Interviewer: The target is a CopG family transcriptional regulator from Cytophagales: MNNSNEISNLDFPVGRVIRAALEDLSEEHWKFILGTMTMDEFISHRVDIYLEVLETAMHNGYDEAGAKEIALKECLAGISEADE

The starting binder is a nanobody, numbered sequentially rather than by an antibody scheme: QVQLVESGGGSVQAGGSLRLSCAASGNTSSIRVMGWFRQGPGKEREGVASITTIRGRAYYTDSVKGRFTISQDNAKNTIYLQMNSLKPEDTAMYFCAGTTKYPLNPLYVDEYDYWGRGTQVTVSS

Here is the predicted structure of the unmutated complex.
Amino acid sequence: MNNSNEISNLDFPVGRVIRAALEDLSEEHWKFILGTMTMDEFISHRVDIYLEVLETAMHNGYDEAGAKEIALKECLAGISEADE
Amino acid sequence: QVQLVESGGGSVQAGGSLRLSCAASGNTSSIRVMGWFRQGPGKEREGVASITTIRGRAYYTDSVKGRFTISQDNAKNTIYLQMNSLKPEDTAMYFCAGTTKYPLNPLYVDEYDYWGRGTQVTVSS
Repeated sequence: MNNSNEISNLDFPVGRVIRAALEDLSEEHWKFILGTMTMDEFISHRVDIYLEVLETAMHNGYDEAGAKEIALKECLAGISEADE
Repeated sequence: QVQLVESGGGSVQAGGSLRLSCAASGNTSSIRVMGWFRQGPGKEREGVASITTIRGRAYYTDSVKGRFTISQDNAKNTIYLQMNSLKPEDTAMYFCAGTTKYPLNPLYVDEYDYWGRGTQVTVSS
């Protein structure tokens, strides 16, 4: 995959949710989570997780609303407790 | 369960290339991310590269960006690591790993459940 997918991923609304969740953590904590990735690379990674989970859930019979809920929970796992 | 078997290790002079393979077998449809990790003499195991199995998104540690390429062949449940411009610092036992959950960070050792036995890569100056 080329870098254009990362730019596309940053345009998704869920990307802004992920960024906000990271920015709510202490600097030490989100730097540990990111490791050697940039913020944009990490957000793009979590958006890919969102999309993969969304596609899989719909394939498994969830409606769109249910699939989005599952995908959001998964892409925020370890960063935020927003859906609890 | 899942079994991982690495191959392709060996000795090469600095500047050379090697290609590692990792074949997965067992309940492989549950694997979401696979990756390569390495452990040099007296060092902790560290992430090198990883790839998501469904969308094929790749991640690299900084020291290998531009030199190593991870790829996959889903039909064979196999991932590869193409290692170019090898340096003596790349000398290590290389391990294939897999996980059934999406890791918080795809290069962190603690995120992976299944491990191969490793293949040795030795880069001489």

All structures and binding effects here are computed, not measured, and may be mistaken.

The first round is L104->E, in the binder's CDR3 loop. Does it bind more tightly or more loosely?

Designer: More loosely, by prediction. The leucine rests against target I33, G78 and I79, and with glutamate no reliable bound structure emerges. That nonpolar patch probably cannot repay the cost of stripping water from a charge.

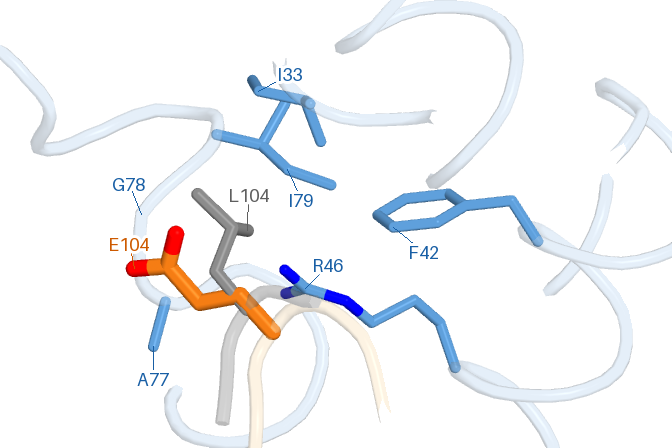
L104->E near target I33, G78 and I79, with the old side chain gray, the new one orange and target residues blue. Dashes in these pictures mark polar contacts in a single prediction; only those that persist from model to model count as bonds in the text.

Interviewer: After Y102->M, also in CDR3, does binding go down?

Designer: Yes, predicted binding goes down. The tyrosine lies against target I49, E52, V53 and E74 and hydrogen-bonds to E52. The variant's placement is uncertain, but flexible methionine may cover that surface less well than a flat ring.

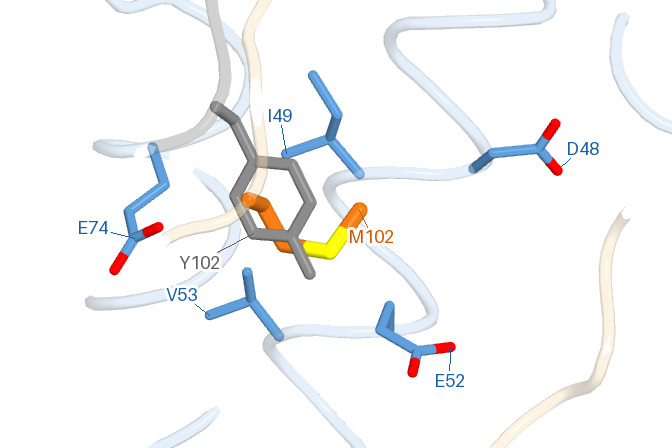
Y102->M beside target I49, E52, V53 and E74.

Interviewer: Is T52->I, in CDR2, an improvement?

Designer: No, it's a predicted step backward. The binder's threonine hydrogen-bonds to target E52. Isoleucine is bulkier and has no hydroxyl to offer the carboxylate, though without a dependable structure I can't say which matters.

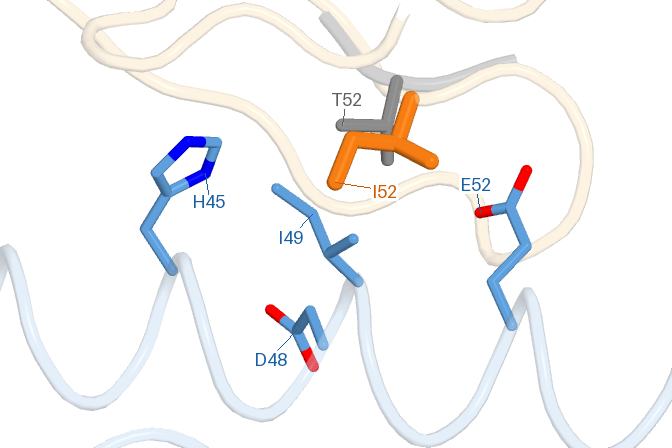
T52->I with target H45, D48, I49 and E52.

Interviewer: If P103->F and Y108->N, both in CDR3, were the only differences, would binding remain the same?

Designer: No, it would be expected to decrease. The backbone of binder P103 hydrogen-bonds to target H45 and R46, while binder Y108 leans on target F32 and bonds to its backbone. The variant can't be placed reliably, and either replacement could be responsible.

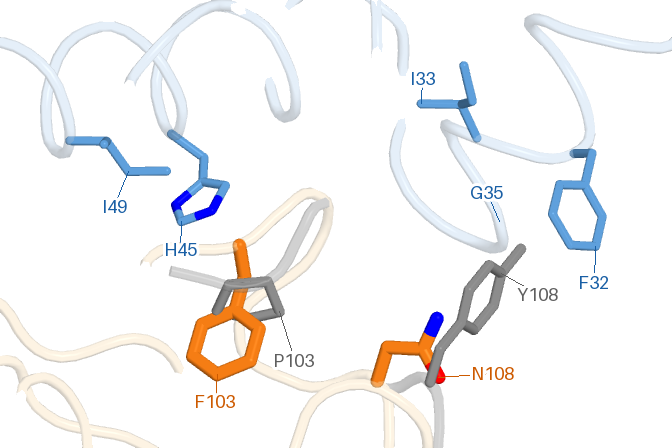
P103->F and Y108->N with target F32, I33, H45 and I49.

Interviewer: What consequence does I54->S have, in CDR2?

Designer: Predicted binding becomes stronger, making this the best design so far. Isoleucine only touches target E52, whereas serine also hydrogen-bonds to it, which plausibly suits an acidic neighbour better. Binder L104 gains a backbone bond to target H45 but leaves I79. The binder also loses R55's salt bridge to target D48 and Y102's hydrogen bond to target E52, so the trade is not simple.

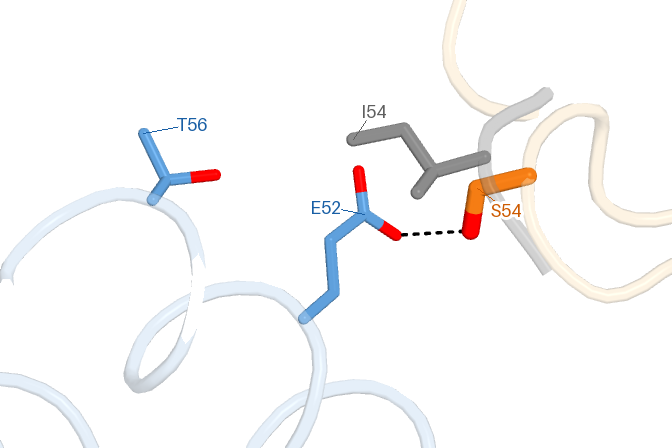
I54->S beside target E52 and T56.

Interviewer: With S54 carried forward, would R57->Y in CDR2 cost the binder its grip?

Designer: No, its modelled grip stays about the same, and arginine is kept. Arginine touches target S44 and forms a salt bridge with D48; tyrosine lies along D48, L51 and E52 instead. The binder shifts, its T52 and T53 gaining hydrogen bonds to target E52 while its K65 loses a salt bridge to target E41. Gains and losses seem to cancel.

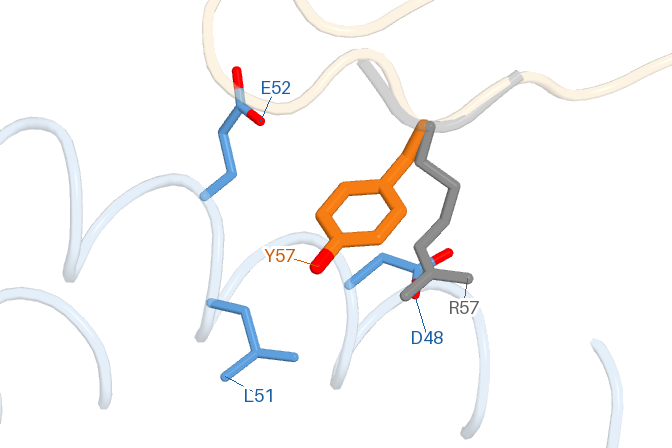
R57->Y with target D48, L51 and E52, the old binder laid onto the new pose.

Interviewer: Is binding tighter or looser with P103->N?

Designer: Neither; it is predicted to bind about as well, so proline stays. Asparagine keeps the hydrogen bonds to target H45 and R46. They come from the binder's backbone, which may be why this side chain is tolerated.

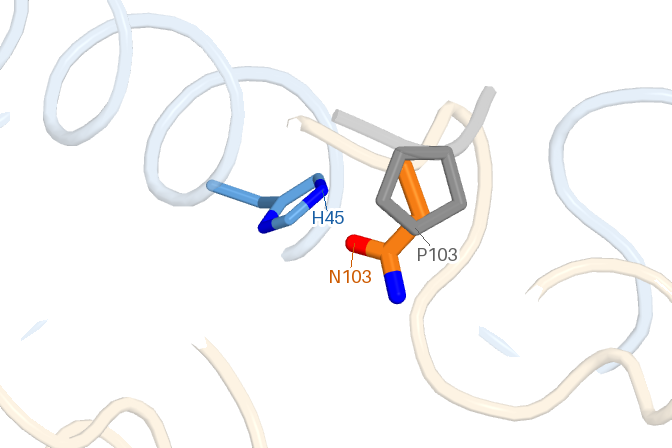
P103->N next to target H45.

Interviewer: Does binding drop after Y102->N?

Designer: Yes, it drops in the prediction. Where the ring spans target I49, E52, V53 and E74, the short amide reaches only I49. Taken with the methionine result, this suggests the position needs a broad aromatic face.

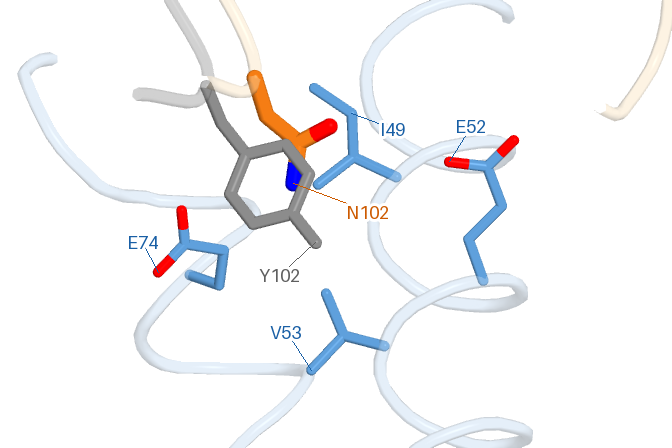
Y102->N with target I49, E52, V53 and E74.

Interviewer: Do R55->V in CDR2 and P106->T in CDR3 together improve on the best design so far?

Designer: No, they're a large predicted step backward. Binder R55 runs along target D48 and L51 and pairs with E55, while binder P106 sits against target M37 and H45. No trustworthy complex emerges for the variant, and this round can't apportion the loss.

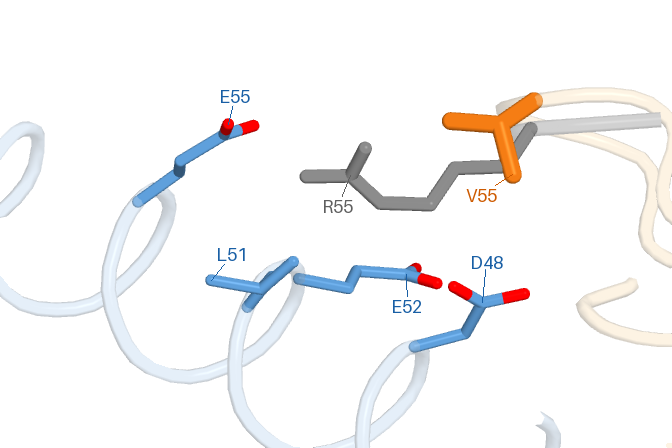
R55->V near target D48, L51, E52 and E55, the variant laid onto the earlier design's pose.

Interviewer: With P106->T alone, would binding be unchanged?

Designer: No, computed binding decreases, though less than with the pair, implying that R55->V adds harm of its own. The placement is again uncertain. Proline's rigid ring may both fit against target M37 and H45 and hold the loop in shape.

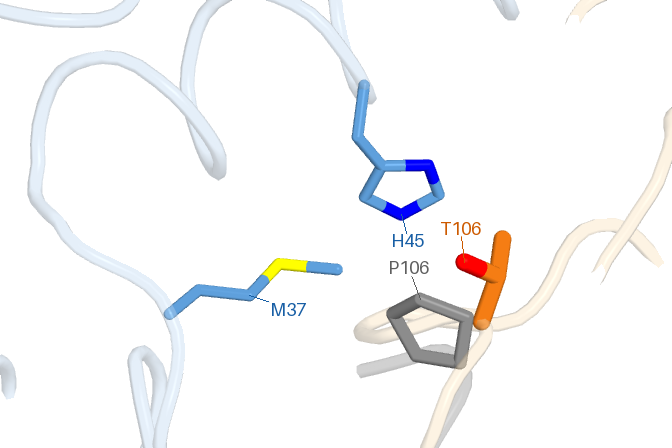
P106->T beside target M37 and H45.

Interviewer: What does L104->W do to binding?

Designer: Predicted binding becomes much weaker. Leucine fits against target I33 and G78, with its backbone bonded to H45, and the tryptophan variant finds no convincing fit. The large ring is probably too bulky, so being hydrophobic is not enough here.

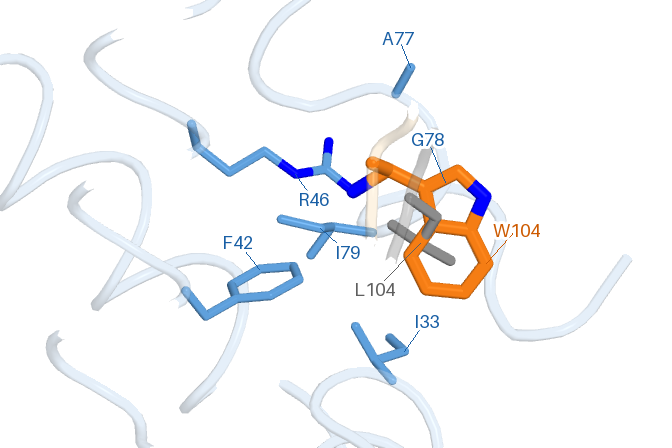
L104->W among target I33, F42, R46 and G78.

Interviewer: Would the binder lose grip with S54->Y and Y59->F, both in CDR2?

Designer: No, its predicted grip tightens greatly, and both enter the best design so far. Binder Y54 gives up serine's hydrogen bond but lies across target D48 as well as E52. Binder F59 stays against target M37 and H45, losing the hydrogen bond to H45. Elsewhere, binder L104 reaches target F42, and binder Y108 loses a bond to the backbone of target G35. Wider coverage at 54 or one less buried hydroxyl at 59 could explain the gain, but neither replacement is tested alone.

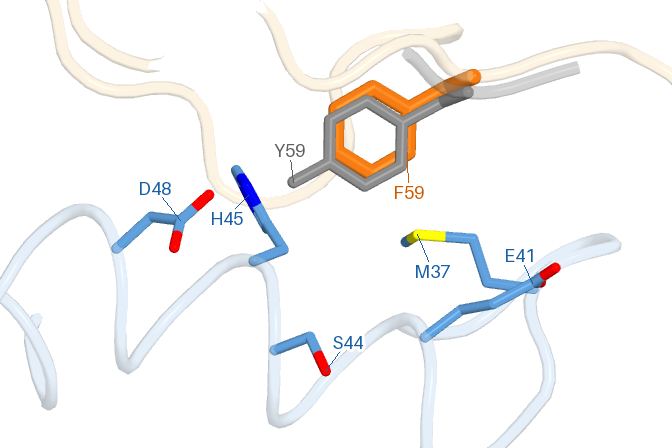
Y59->F with target M37, E41, S44, H45 and D48.

Interviewer: On that design, is P103->N with N105->E in CDR3 an improvement?

Designer: No, the prediction is a big step backward. Binder N105 hydrogen-bonds to the backbone of target I33 and L34 and touches M37; glutamate only grazes that stretch. Binder N103 trades the earlier backbone bonds for hydrogen bonds to target R46 and the backbone of A77. I suspect the glutamate, which lacks asparagine's hydrogen-bond donor, but P103->N was neutral only on an earlier design and with different contacts.

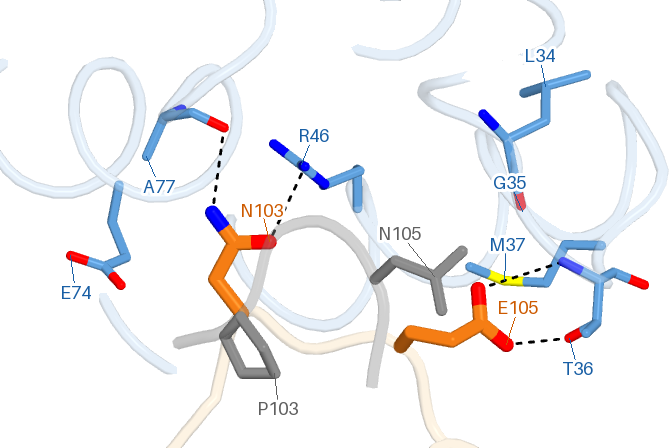
N105->E and P103->N with target L34, M37, R46 and A77.

Interviewer: If L104->S were the only difference, would binding hold steady?

Designer: No, it would be expected to fall sharply. Serine keeps the backbone bond to target H45 and adds a hydrogen bond to R46, but abandons I33, F42 and G78. Binder P103 also loses its bond to target R46. A polar contact apparently can't substitute for filling this hydrophobic site.

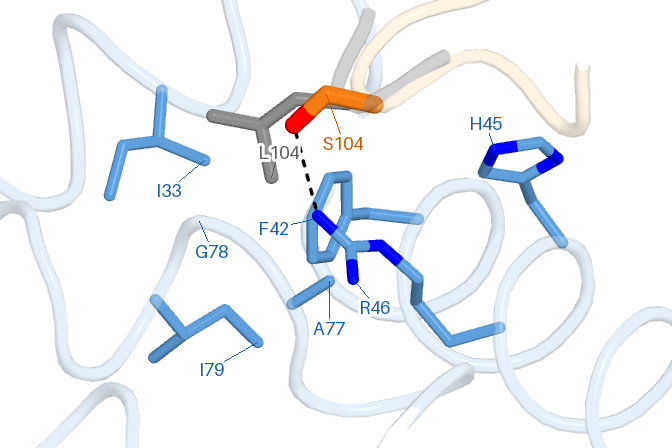
L104->S among target I33, F42, H45, R46 and G78.

Interviewer: What is the effect of R55->E?

Designer: Computed binding becomes far weaker. In the best design so far, this arginine forms salt bridges with target E52 and E55 and lies along D48 and L51. The variant has no dependable bound structure, but repulsion from those acidic residues is a likely cause.

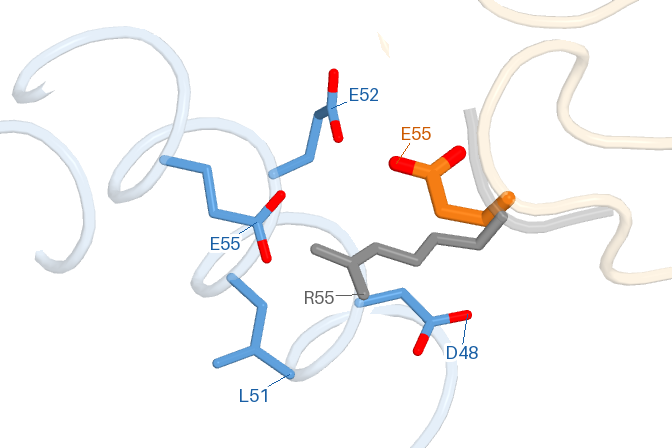
R55->E near target D48, L51, E52 and E55, the variant superimposed on the earlier design's pose.

Interviewer: Would Y108->N by itself loosen the grip?

Designer: Yes, the modelled grip loosens. Tyrosine's ring contact and hydrogen bond with target F32 disappear, and asparagine makes no lasting contact. Binder L104 and N105 also lose hydrogen bonds to target H45 and I33 respectively, so the ring may steady the surrounding loop.

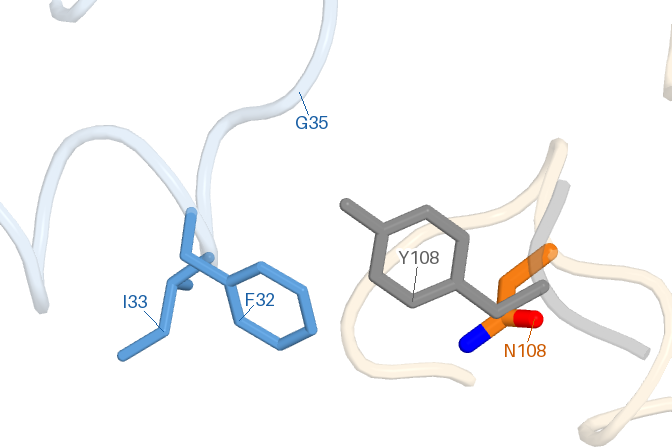
Y108->N beside target F32, I33 and G35.

Interviewer: Does R55->K with P103->D bind more tightly or more loosely?

Designer: Much more loosely, according to the prediction, and with no reliable placement. Lysine keeps the charge but may not span target E52 and E55 as arginine's forked tip does. Aspartate might disturb the binder's backbone bonds to target H45 and R46. Their effects can't be separated.

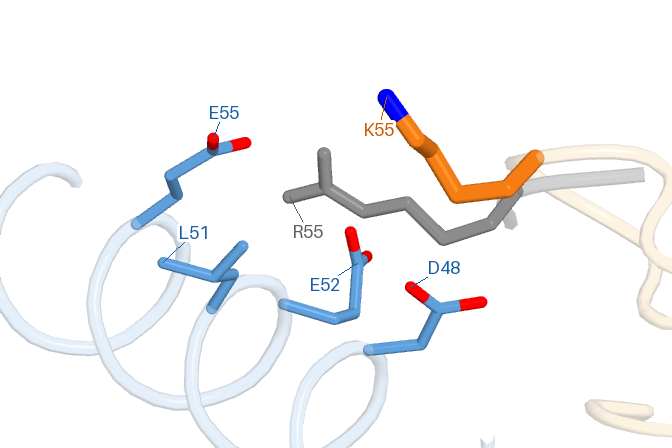
R55->K near target D48, L51, E52 and E55, the variant overlaid on the earlier design's pose.

Interviewer: After Y108->F, does binding go down?

Designer: No, predicted binding goes up instead, and F108 joins the best design so far. The hydrogen bond to the backbone of target F32 goes, but the ring now touches both F32 and I33. Binder L104 gains a backbone bond to target R46 while leaving F42. Set beside the asparagine result, this suggests the ring is what counts on this nonpolar patch.

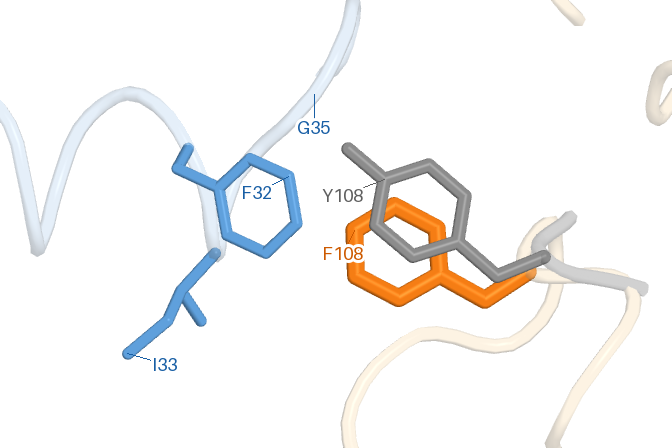
Y108->F beside target F32, I33 and G35.

Interviewer: Is Y54->D an improvement on that?

Designer: No, it's a major predicted setback. Tyrosine covers target D48 and E52. Aspartate still touches E52 but brings a negative charge close to target E52 and E55. Repulsion probably matters beyond the loss of size, since small, neutral serine does well here on an earlier design.

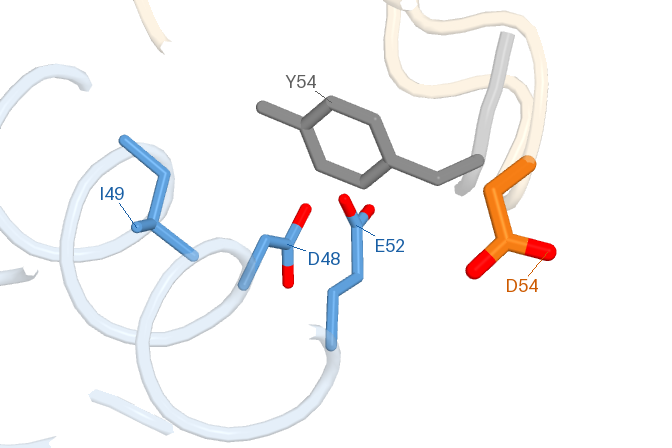
Y54->D with target D48, I49 and E52.

Interviewer: Which design comes out best overall?

Designer: The one carrying I54->Y, Y59->F and Y108->F, predicted to bind far better than the start, with a confidently modelled interface: QVQLVESGGGSVQAGGSLRLSCAASGNTSSIRVMGWFRQGPGKEREGVASITTYRGRAFYTDSVKGRFTISQDNAKNTIYLQMNSLKPEDTAMYFCAGTTKYPLNPLFVDEYDYWGRGTQVTVSS

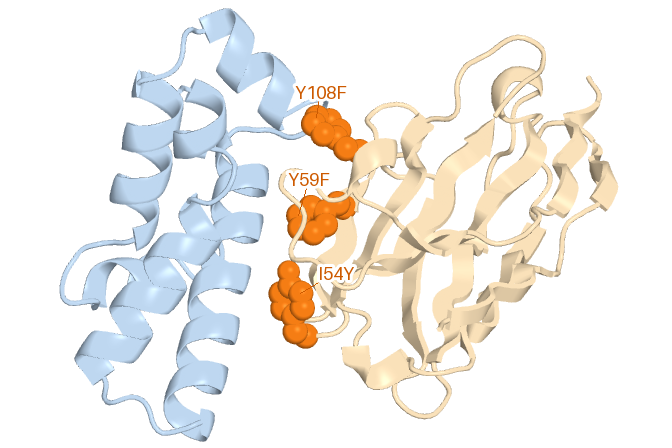
The final complex, with the target pale blue, the binder pale orange and the side chains that differ from the start as orange spheres.

Interviewer: So what does this target want from a binder?

Designer: Facing the target's acidic helix, around D48, E52 and E55, the predictions favor positive or neutral side chains. That means arginine at binder 55 and an uncharged residue with a hydroxyl at 54, the best result coming from Y54 together with F59 against target M37 and H45. Binder 52 prefers threonine to isoleucine, while 57 accepts arginine or tyrosine.

In CDR3 they favor closely fitted, largely nonpolar side chains: Y102 over target I49 and V53, L104 against target I33 and G78, P106 against target M37 and H45, and F108 on target F32 and I33. Hydrogen bonds from the binder's N105 and its backbone at 103 and 104 complete the interface.

They disfavor negative charge at binder 54, 55 and 104, and possibly 105. They also argue against removing the rings at 102, 106 or 108, and against exchanging L104 for something as small and polar as serine or as bulky as tryptophan.